# Nanobody substitutions against a bacterial Up-regulated in Daf-2 domain-containing protein

The site on this bacterial Up-regulated in Daf-2 domain-containing protein posed a problem of mixed chemistry. It lay mostly on β-strands, where aromatic and aliphatic side chains were interspersed with hydroxyl groups and charges of both signs. A binder had to cover the nonpolar surface while accommodating the polar groups beside it. All structures and effects described here came from a structure prediction model, and real binding may differ.

Target sequence: MTDHTGHVKVENKWGTPIASIFLRHRRGNEESKEESTTFINIPNNEKTENMDFTYTTGAASPFDYWWIKFVTSAGVTFTCKDNFYCSVDSDDNGYVTIKLNGDDEQMYVNFSHSSGCKCSLKKE

Starting nanobody: EVQLVESGGGQVETGGSLRLSCQASGSTSDIDVMAWFRQRPGKEREFVATILMKNGRTTYGSSVKGRFTISRDNAKSTVYLQMNSLKPEDTAVYYCYAFTYYGNSWGQGTQVTVSS

Co-folded model of the target and the binder:
Amino acid sequence: MTDHTGHVKVENKWGTPIASIFLRHRRGNEESKEESTTFINIPNNEKTENMDFTYTTGAASPFDYWWIKFVTSAGVTFTCKDNFYCSVDSDDNGYVTIKLNGDDEQMYVNFSHSSGCKCSLKKE
Amino acid sequence: EVQLVESGGGQVETGGSLRLSCQASGSTSDIDVMAWFRQRPGKEREFVATILMKNGRTTYGSSVKGRFTISRDNAKSTVYLQMNSLKPEDTAVYYCYAFTYYGNSWGQGTQVTVSS
């Protein structure tokens, strides 16, 4: 197993400005192996700065779990399920983009080489 | 759980100033962001200002930037909204909002009325 430093940003494709975004990453969904940050004031069609995180590749490596919660400029809060995972692969460059897509209300996790994942976003 | 109480609303003339306060209680160490939203008559609730509790970074809605200032007193878990150069279109119910990992909290709202 090999540890890597990854970099993740959030892209606002929701259709409205987003007032704040809380982003959390965990290895193996363990609280002791988490990174989190809060971004504020993300205009529609814009991206945040990066949050650094650690991911592990190789046999028996833990999964990468992603959790997000955000409030739109209209005060509506959206979130995803707590147990969603989408793991960065050894042939990825460690740059991850999470797209918040308003048209289908999905969170997309995109990697540089490997296939990404998607998860539903629900009003809270 | 976090409870929020707004105060400082009232009636003021165009060009005047008001200062709103929002005191948080309960699990206040869990608060990531404090914010002000407002709801103007016949409109949806809209973003006014935010402050990131970790480092004090602030942002503002375009209609209030340069006129309103959000600030905080971390020792009292309180945020303020200083509203200057008020206009009739600032008439609204102003809501305090707390954003946490565990949940979201809204205050009851405080009415601001700007007369022409």

Residues are numbered sequentially along each chain, not by an antibody numbering scheme. In the starting model, the nanobody's third complementarity-determining region (CDR3) lay against target Phe22 and the strand from Lys69 to Val71. CDR2 met target Thr38, Ile40 and Asn41, while the framework reached the target loop around Ser73. Each mutant carried one nanobody substitution, made in the best design so far and compared with it.

## Lys54Ser

Lys54, in CDR2, had no stable contact with the target. Replacing it with serine left predicted affinity about the same, and the substitution was not kept. Serine made no stable contact either, although nanobody Val33 now touched target Thr38. The length and charge of this side chain apparently mattered little.

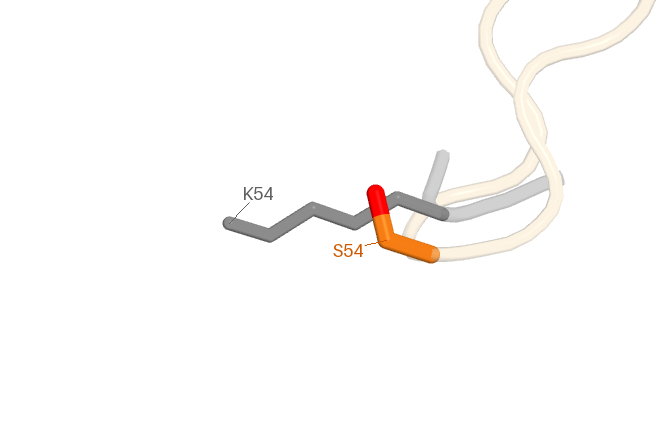
Lys54Ser, with no target residue near enough to draw; close-ups show the old side chain in gray, the new one in orange and target residues in blue. Here and below, any dashes link polar atoms that lie close in one sampled model; only those that persist from model to model count as bonds in the text.

## Leu52Lys

Leu52, also in CDR2, rested against target Thr38. With lysine in its place, predicted binding was weaker, so leucine stayed. The model could not place this mutant confidently, which left its contacts unknown. A flexible, charged chain may have been a poor substitute for a compact hydrocarbon group.

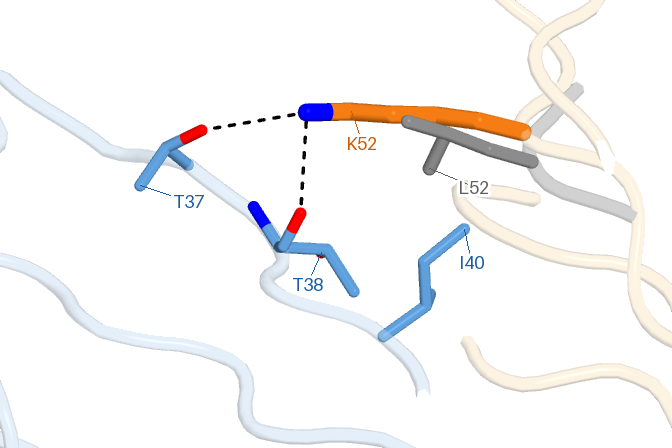
Leu52Lys, shown with target Thr37, Thr38 and Ile40.

## Thr58Ile

Thr58 of CDR2 only grazed target Ile40. The modelled interaction was essentially unchanged by isoleucine, and threonine was retained. The new side chain found no lasting contact, suggesting that it was not positioned to use its extra nonpolar surface.

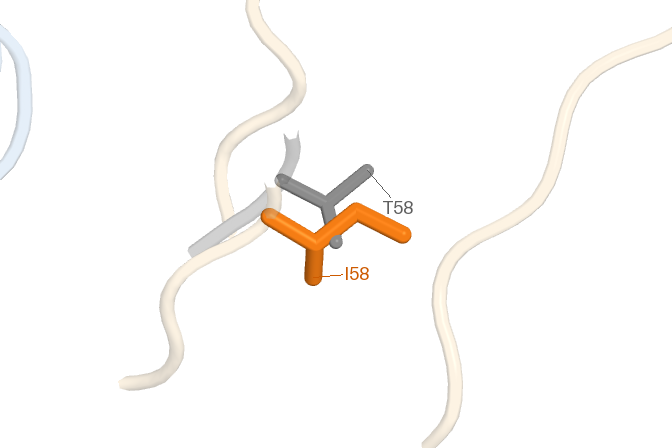
Thr58Ile, with no target residue close enough to be drawn.

## Tyr102Thr

In CDR3, Tyr102 made marginal contact with target Lys69. Exchanging it for threonine made no appreciable difference to predicted affinity and was not carried forward. Threonine brushed Lys69 just as lightly, so the aromatic ring probably contributed little to the interface.

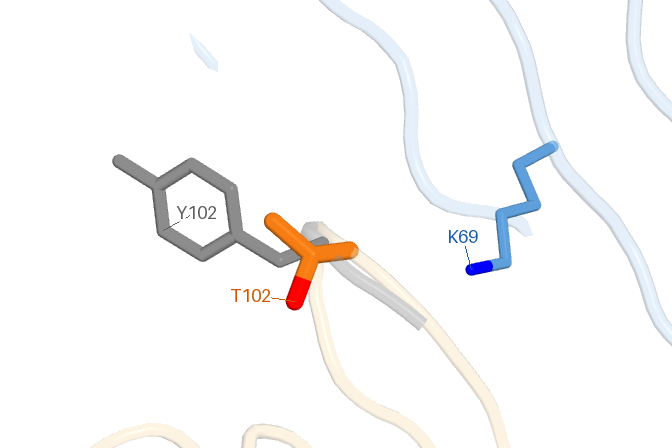
Tyr102Thr, shown with target Lys69.

## Asn104Asp

Asn104 of CDR3 formed hydrogen bonds with target Thr77 and Glu124. Predicted affinity was much higher with aspartate, and this mutant became the best design so far.

Asp104 kept the hydrogen bond to Thr77 and also packed against it. It lost the bond to Glu124 and placed a negative charge near that acidic residue, so these contacts alone did not explain the gain. One possibility was attraction to nearby target Lys69, although this model showed no salt bridge between them.

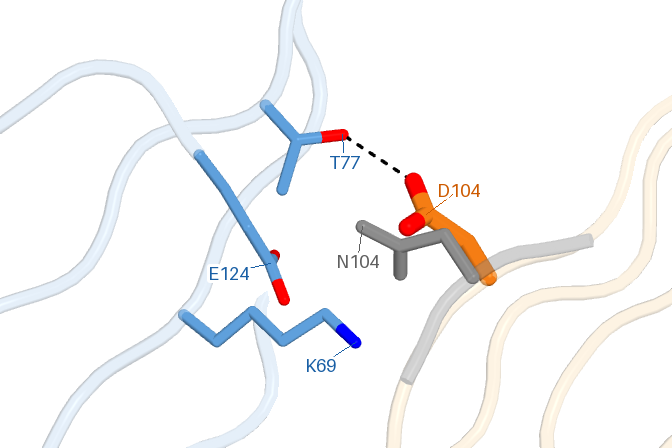
Asn104Asp, shown with target Lys69, Thr77 and Glu124.

## Phe99Ile

Phe99 of CDR3 lay across target Ser20, Ile21, Phe22, Lys69, Phe70 and Val71. The modelled interaction became much weaker when isoleucine replaced it, and phenylalanine was kept. No reliable arrangement of the complex emerged. Since both residues are hydrophobic, the likely difference was shape: a broad, flat ring can cover neighboring strands in a way that a smaller, branched chain cannot.

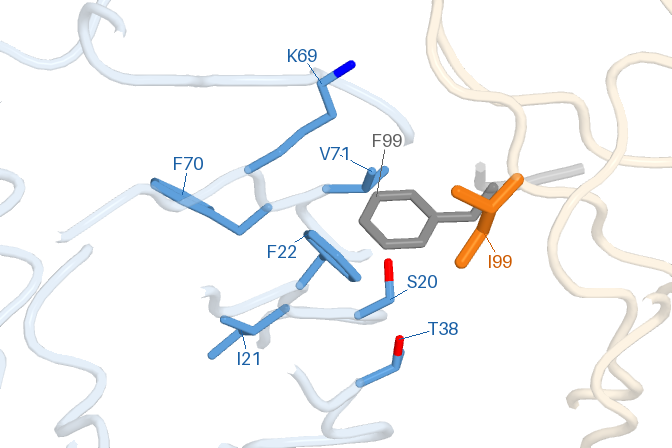
Phe99Ile, shown with target Ser20, Ile21, Phe22, Thr38, Lys69, Phe70 and Val71.

## Leu52Ile

In the best design so far, Leu52 touched both Thr38 and Ile40 of the target. Its isomer isoleucine gave much lower predicted affinity and was discarded. Ile52 still met Ile40 but no longer reached Thr38. Isoleucine branches one carbon closer to the backbone than leucine, which probably put the same nonpolar bulk in a less useful place.

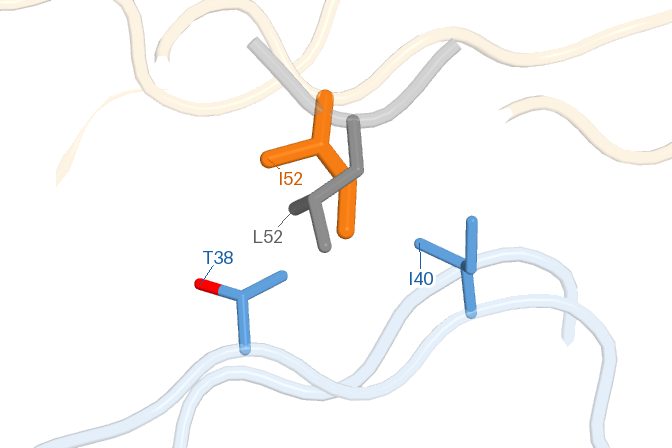
Leu52Ile, shown with target Thr38 and Ile40.

## Asp104Val

Asp104 was hydrogen-bonded to and packed against target Thr77, with target Glu124 close by. Valine made predicted binding much weaker, so aspartate remained. Val104 preserved the packing on Thr77 but could not form the hydrogen bond. Removing the like charge near Glu124 evidently did not compensate, which suggested that the carboxylate gained more from its surroundings than it lost.

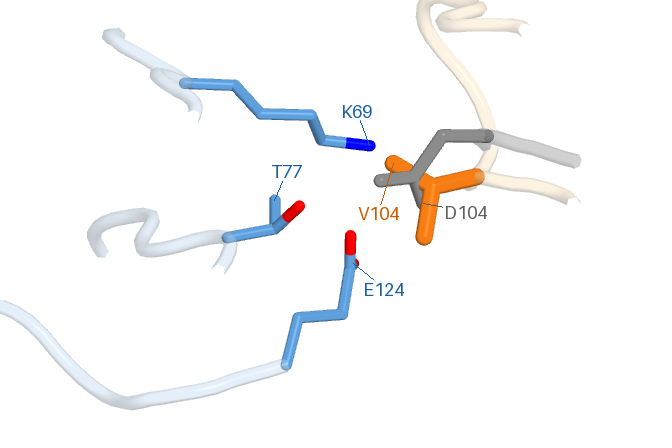
Asp104Val, shown with target Lys69, Thr77 and Glu124.

## Tyr101Arg

Tyr101 of CDR3 packed against target Phe22 and Trp67 and formed a hydrogen bond with target Arg24. With arginine here, the modelled interaction got stronger, and the substitution joined Asn104Asp in the best design so far.

Arg101 gave up the Trp67 and Arg24 contacts, stayed on Phe22 and formed a salt bridge with target Glu34. Arginine can lay its chain along an aromatic ring while presenting a charge at its tip, and the new ion pair probably outweighed what was lost.

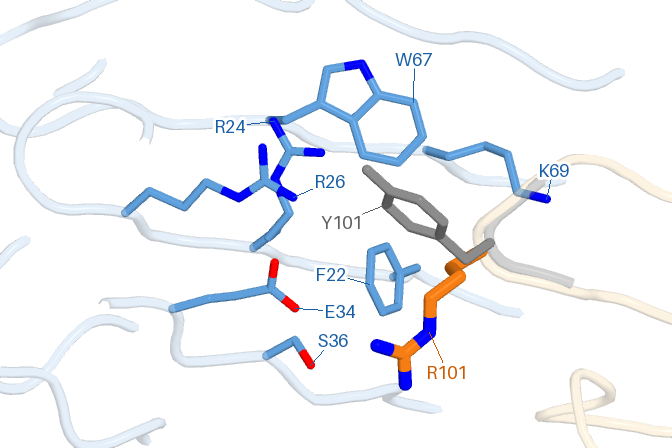
Tyr101Arg, shown with target Phe22, Arg24, Arg26, Glu34, Ser36, Trp67 and Lys69.

## Leu52Lys with Arg101 and Asp104

Lysine was tested again at position 52, where leucine still spanned target Thr38 and Ile40. Predicted affinity was much lower, and the mutant was dropped. This time the model resolved the contacts: Lys52 packed on Thr38 and donated a hydrogen bond to its backbone, but left Ile40. The added polar contact apparently could not replace leucine's nonpolar fit.

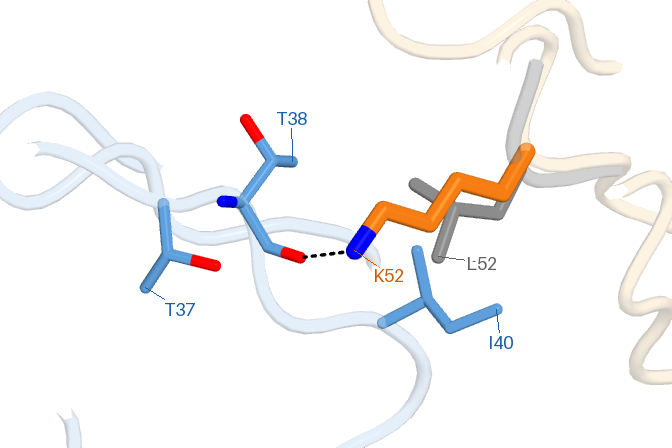
Leu52Lys in the design carrying Arg101 and Asp104, shown with target Thr37, Thr38 and Ile40.

## Leu52Pro

Proline was next substituted for Leu52, the side chain resting on target Thr38 and Ile40. The result was much weaker predicted binding, and leucine was again retained. The mutant's position on the target was too uncertain to assign contacts. Proline has little reach and restricts the backbone, so it may have both removed packing and distorted CDR2.

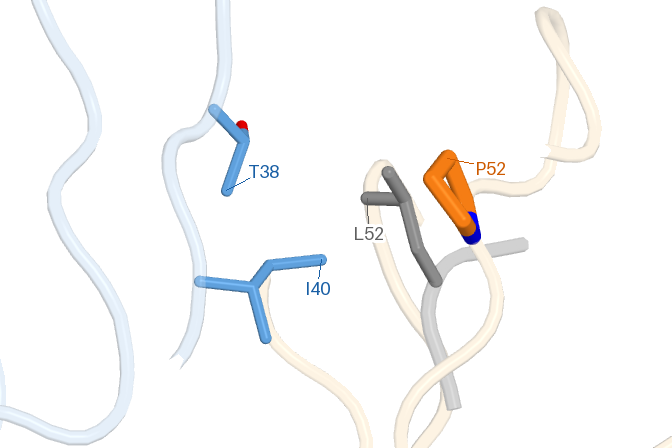
Leu52Pro, shown with target Thr38 and Ile40.

## Asp32Leu

Asp32, in CDR1, lay against target Thr38 and formed a hydrogen bond with it. Predicted affinity was higher with leucine, which was carried forward alongside Arg101 and Asp104.

Leu32 packed on target Phe22 instead of Thr38. Elsewhere, nanobody Phe99 lost a contact with Thr38, and nanobody Arg101 came close to the like charges of target Arg24 and Arg26. Covering more of the Phe22 ring with hydrocarbon, while removing a carboxylate that is costly to strip of water, plausibly outweighed these changes.

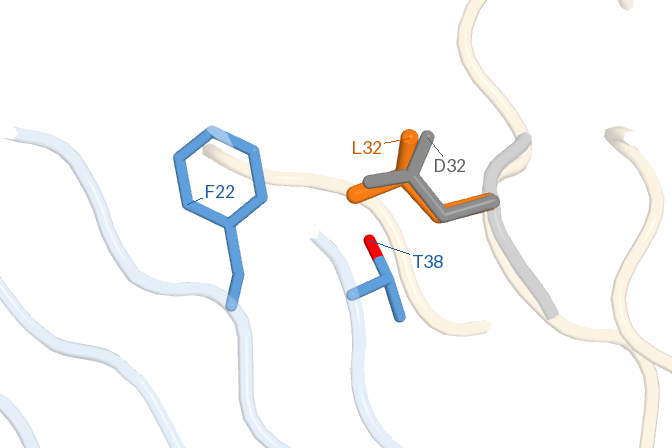
Asp32Leu, shown with target Phe22 and Thr38.

## Leu32Tyr

Leu32, now packed on target Phe22, was replaced with tyrosine. The modelled interaction got much weaker, and leucine stayed. Tyr32 also touched Phe22, while nanobody Phe47 gained contact with target Ala19 and nanobody Arg101 moved away from target Arg26. None of this explained the loss. The larger, more rigid side chain may simply have fitted the space less well.

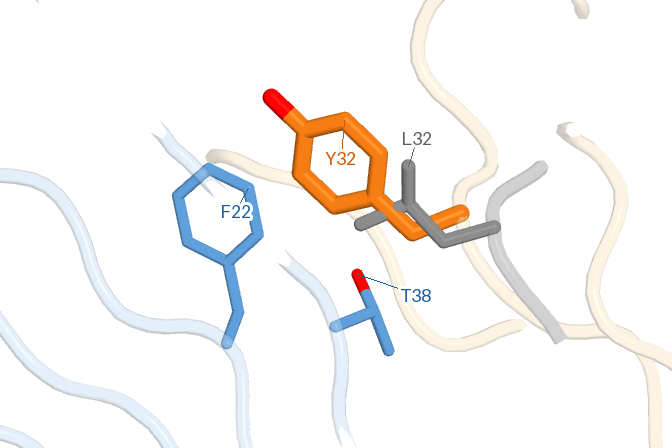
Leu32Tyr, shown with target Phe22 and Thr38.

## Thr59Asn

Thr59 of CDR2 sat against target Ile40 and Asn41. Asparagine produced no clear change in predicted binding and was not adopted. Asn59 packed on Asn41 and formed a hydrogen bond with it but lost Ile40, while nanobody Phe47 picked up target Ala19. The gains and the loss seem roughly to have cancelled.

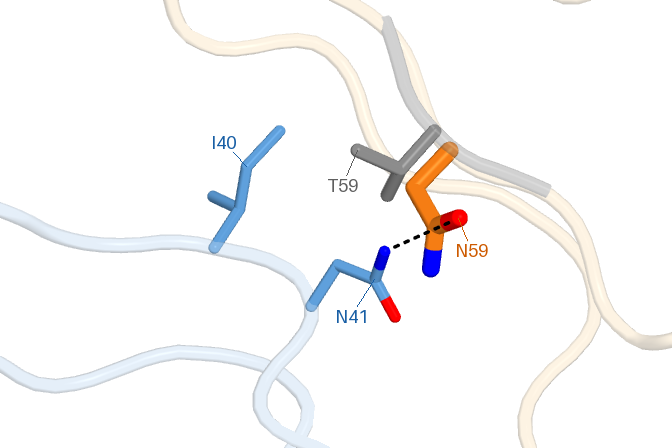
Thr59Asn, shown with target Ile40 and Asn41.

## Tyr102Lys

Tyr102 was at this stage in slight contact with target Arg26 and Lys69. Predicted affinity stayed about level with lysine, so tyrosine remained. Lys102 only skimmed target Lys69 and Glu124, forming no salt bridge. As with threonine, the position appeared too peripheral for its chemistry to matter much.

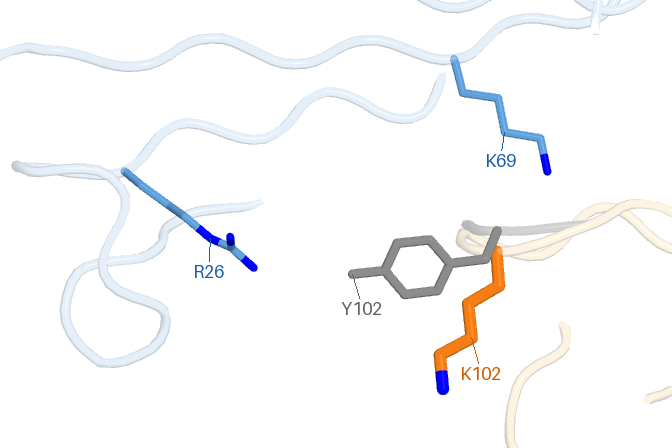
Tyr102Lys, shown with target Arg26 and Lys69.

## Thr28Ile

Thr28 of CDR1 had no persistent contact with the target. The isoleucine mutant showed similar predicted binding and was set aside. Ile28 did not engage the target either, so its added hydrophobic surface presumably had nothing to cover.

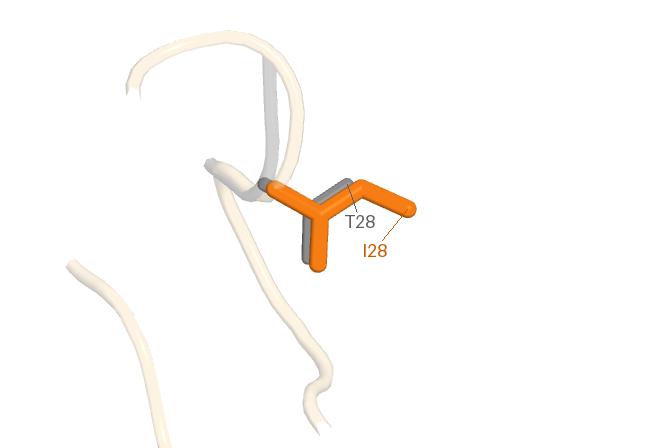
Thr28Ile, with no target residue within drawing range.

## Arg57Lys

Arg57 of CDR2 packed on target Ile40 and formed a salt bridge with target Glu49. Lysine left the modelled interaction at about the same strength, and arginine was kept. Lys57 retained Ile40 but lost the salt bridge, and nanobody Phe47 gained contact with target Ala19. The ion pair with Glu49 may have been worth little, as is common where water competes for the charges.

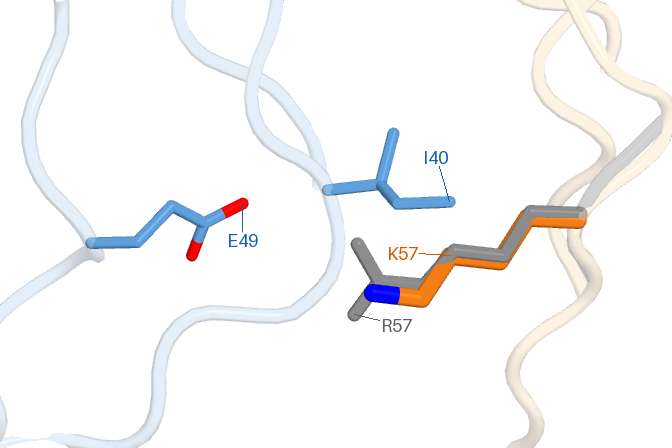
Arg57Lys, shown with target Ile40 and Glu49.

## Leu52Thr

Leu52, still bridging target Thr38 and Ile40, was changed to threonine. Predicted affinity was lower, and the substitution was not kept. Thr52 touched only Ile40, and nanobody Val33 lost its own contact with that residue. Like isoleucine, threonine branches next to the backbone and failed to reach Thr38, which again pointed to the importance of leucine's shape.

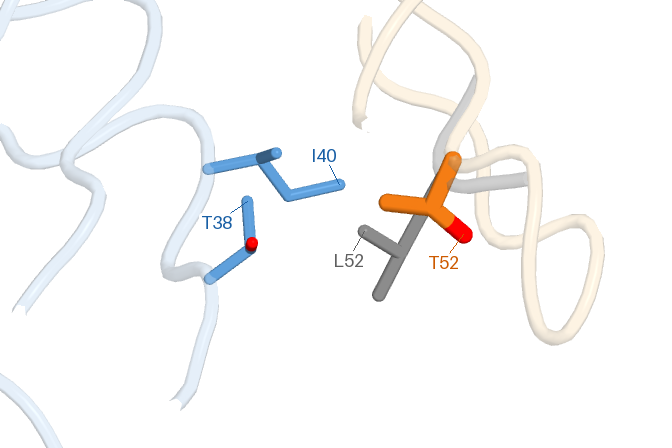
Leu52Thr, shown with target Thr38 and Ile40.

## Asp104Ile

In the best design so far, Asp104 formed a salt bridge with target Lys69 in addition to its hydrogen bond and packing with target Thr77. Isoleucine gave much weaker predicted binding, so aspartate was retained.

Ile104 kept only the packing on Thr77. Nanobody Tyr97 gained a hydrogen bond to Thr77, but nanobody Val33 lost target Ile40, and nanobody Phe99 lost target Ile21 and Val71. Together with the asparagine and valine results, this suggested that a carboxylate between Lys69 and Thr77 helped seat the wider interface.

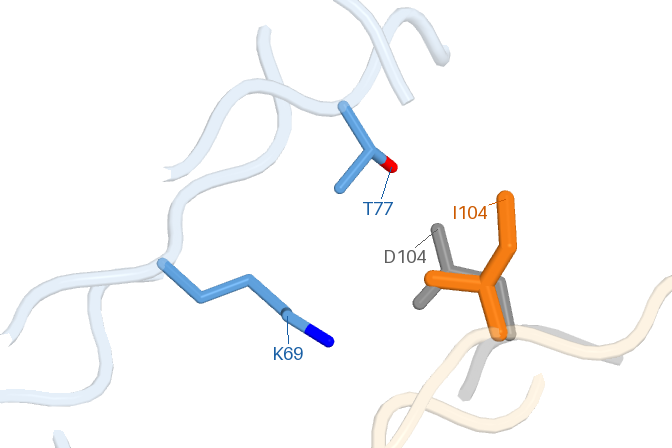
Asp104Ile, shown with target Lys69 and Thr77.

## The best design overall

The best design was Asp32Leu/Tyr101Arg/Asn104Asp. Its predicted affinity was much higher than that of the starting nanobody, and its interface was modelled with confidence.

Final sequence: EVQLVESGGGQVETGGSLRLSCQASGSTSDILVMAWFRQRPGKEREFVATILMKNGRTTYGSSVKGRFTISRDNAKSTVYLQMNSLKPEDTAVYYCYAFTRYGDSWGQGTQVTVSS

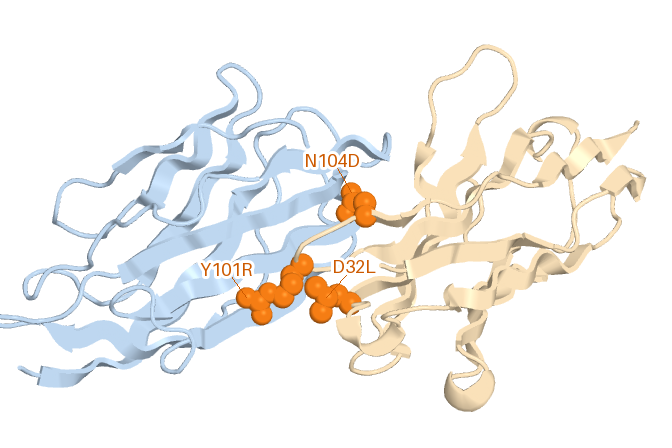
The final complex, with the target in pale blue, the nanobody in pale orange and the side chains that differ from the start as orange spheres.

## What the predictions favored at this site

The predictions favored a closely fitted nonpolar core with charges placed beside specific partners. The core needed the aromatic ring of nanobody Phe99 over target Ser20 to Phe22 and Lys69 to Val71, with leucine at position 52 across target Thr38 and Ile40 and leucine at position 32 against target Phe22. Around it, the models preferred aspartate at 104, paired with target Lys69 and Thr77, and arginine at 101, lying on target Phe22 and reaching Glu34.

Backbone hydrogen bonds from nanobody Thr100 and Gly103 to target Lys69 completed the interface, along with contacts from Tyr97 to target Val71 and from the framework to target Ser73 through Gly75. Their importance was not tested. Nanobody positions 28, 54, 57, 58, 59 and 102 tolerated the substitutions tried without a clear predicted gain.

The predictions argued against isoleucine at 99, tyrosine or aspartate at 32, nonpolar side chains at 104, and lysine, proline or β-branched residues at 52. Hydrophobicity alone was not enough, and an added hydrogen bond did not reliably make up for lost packing.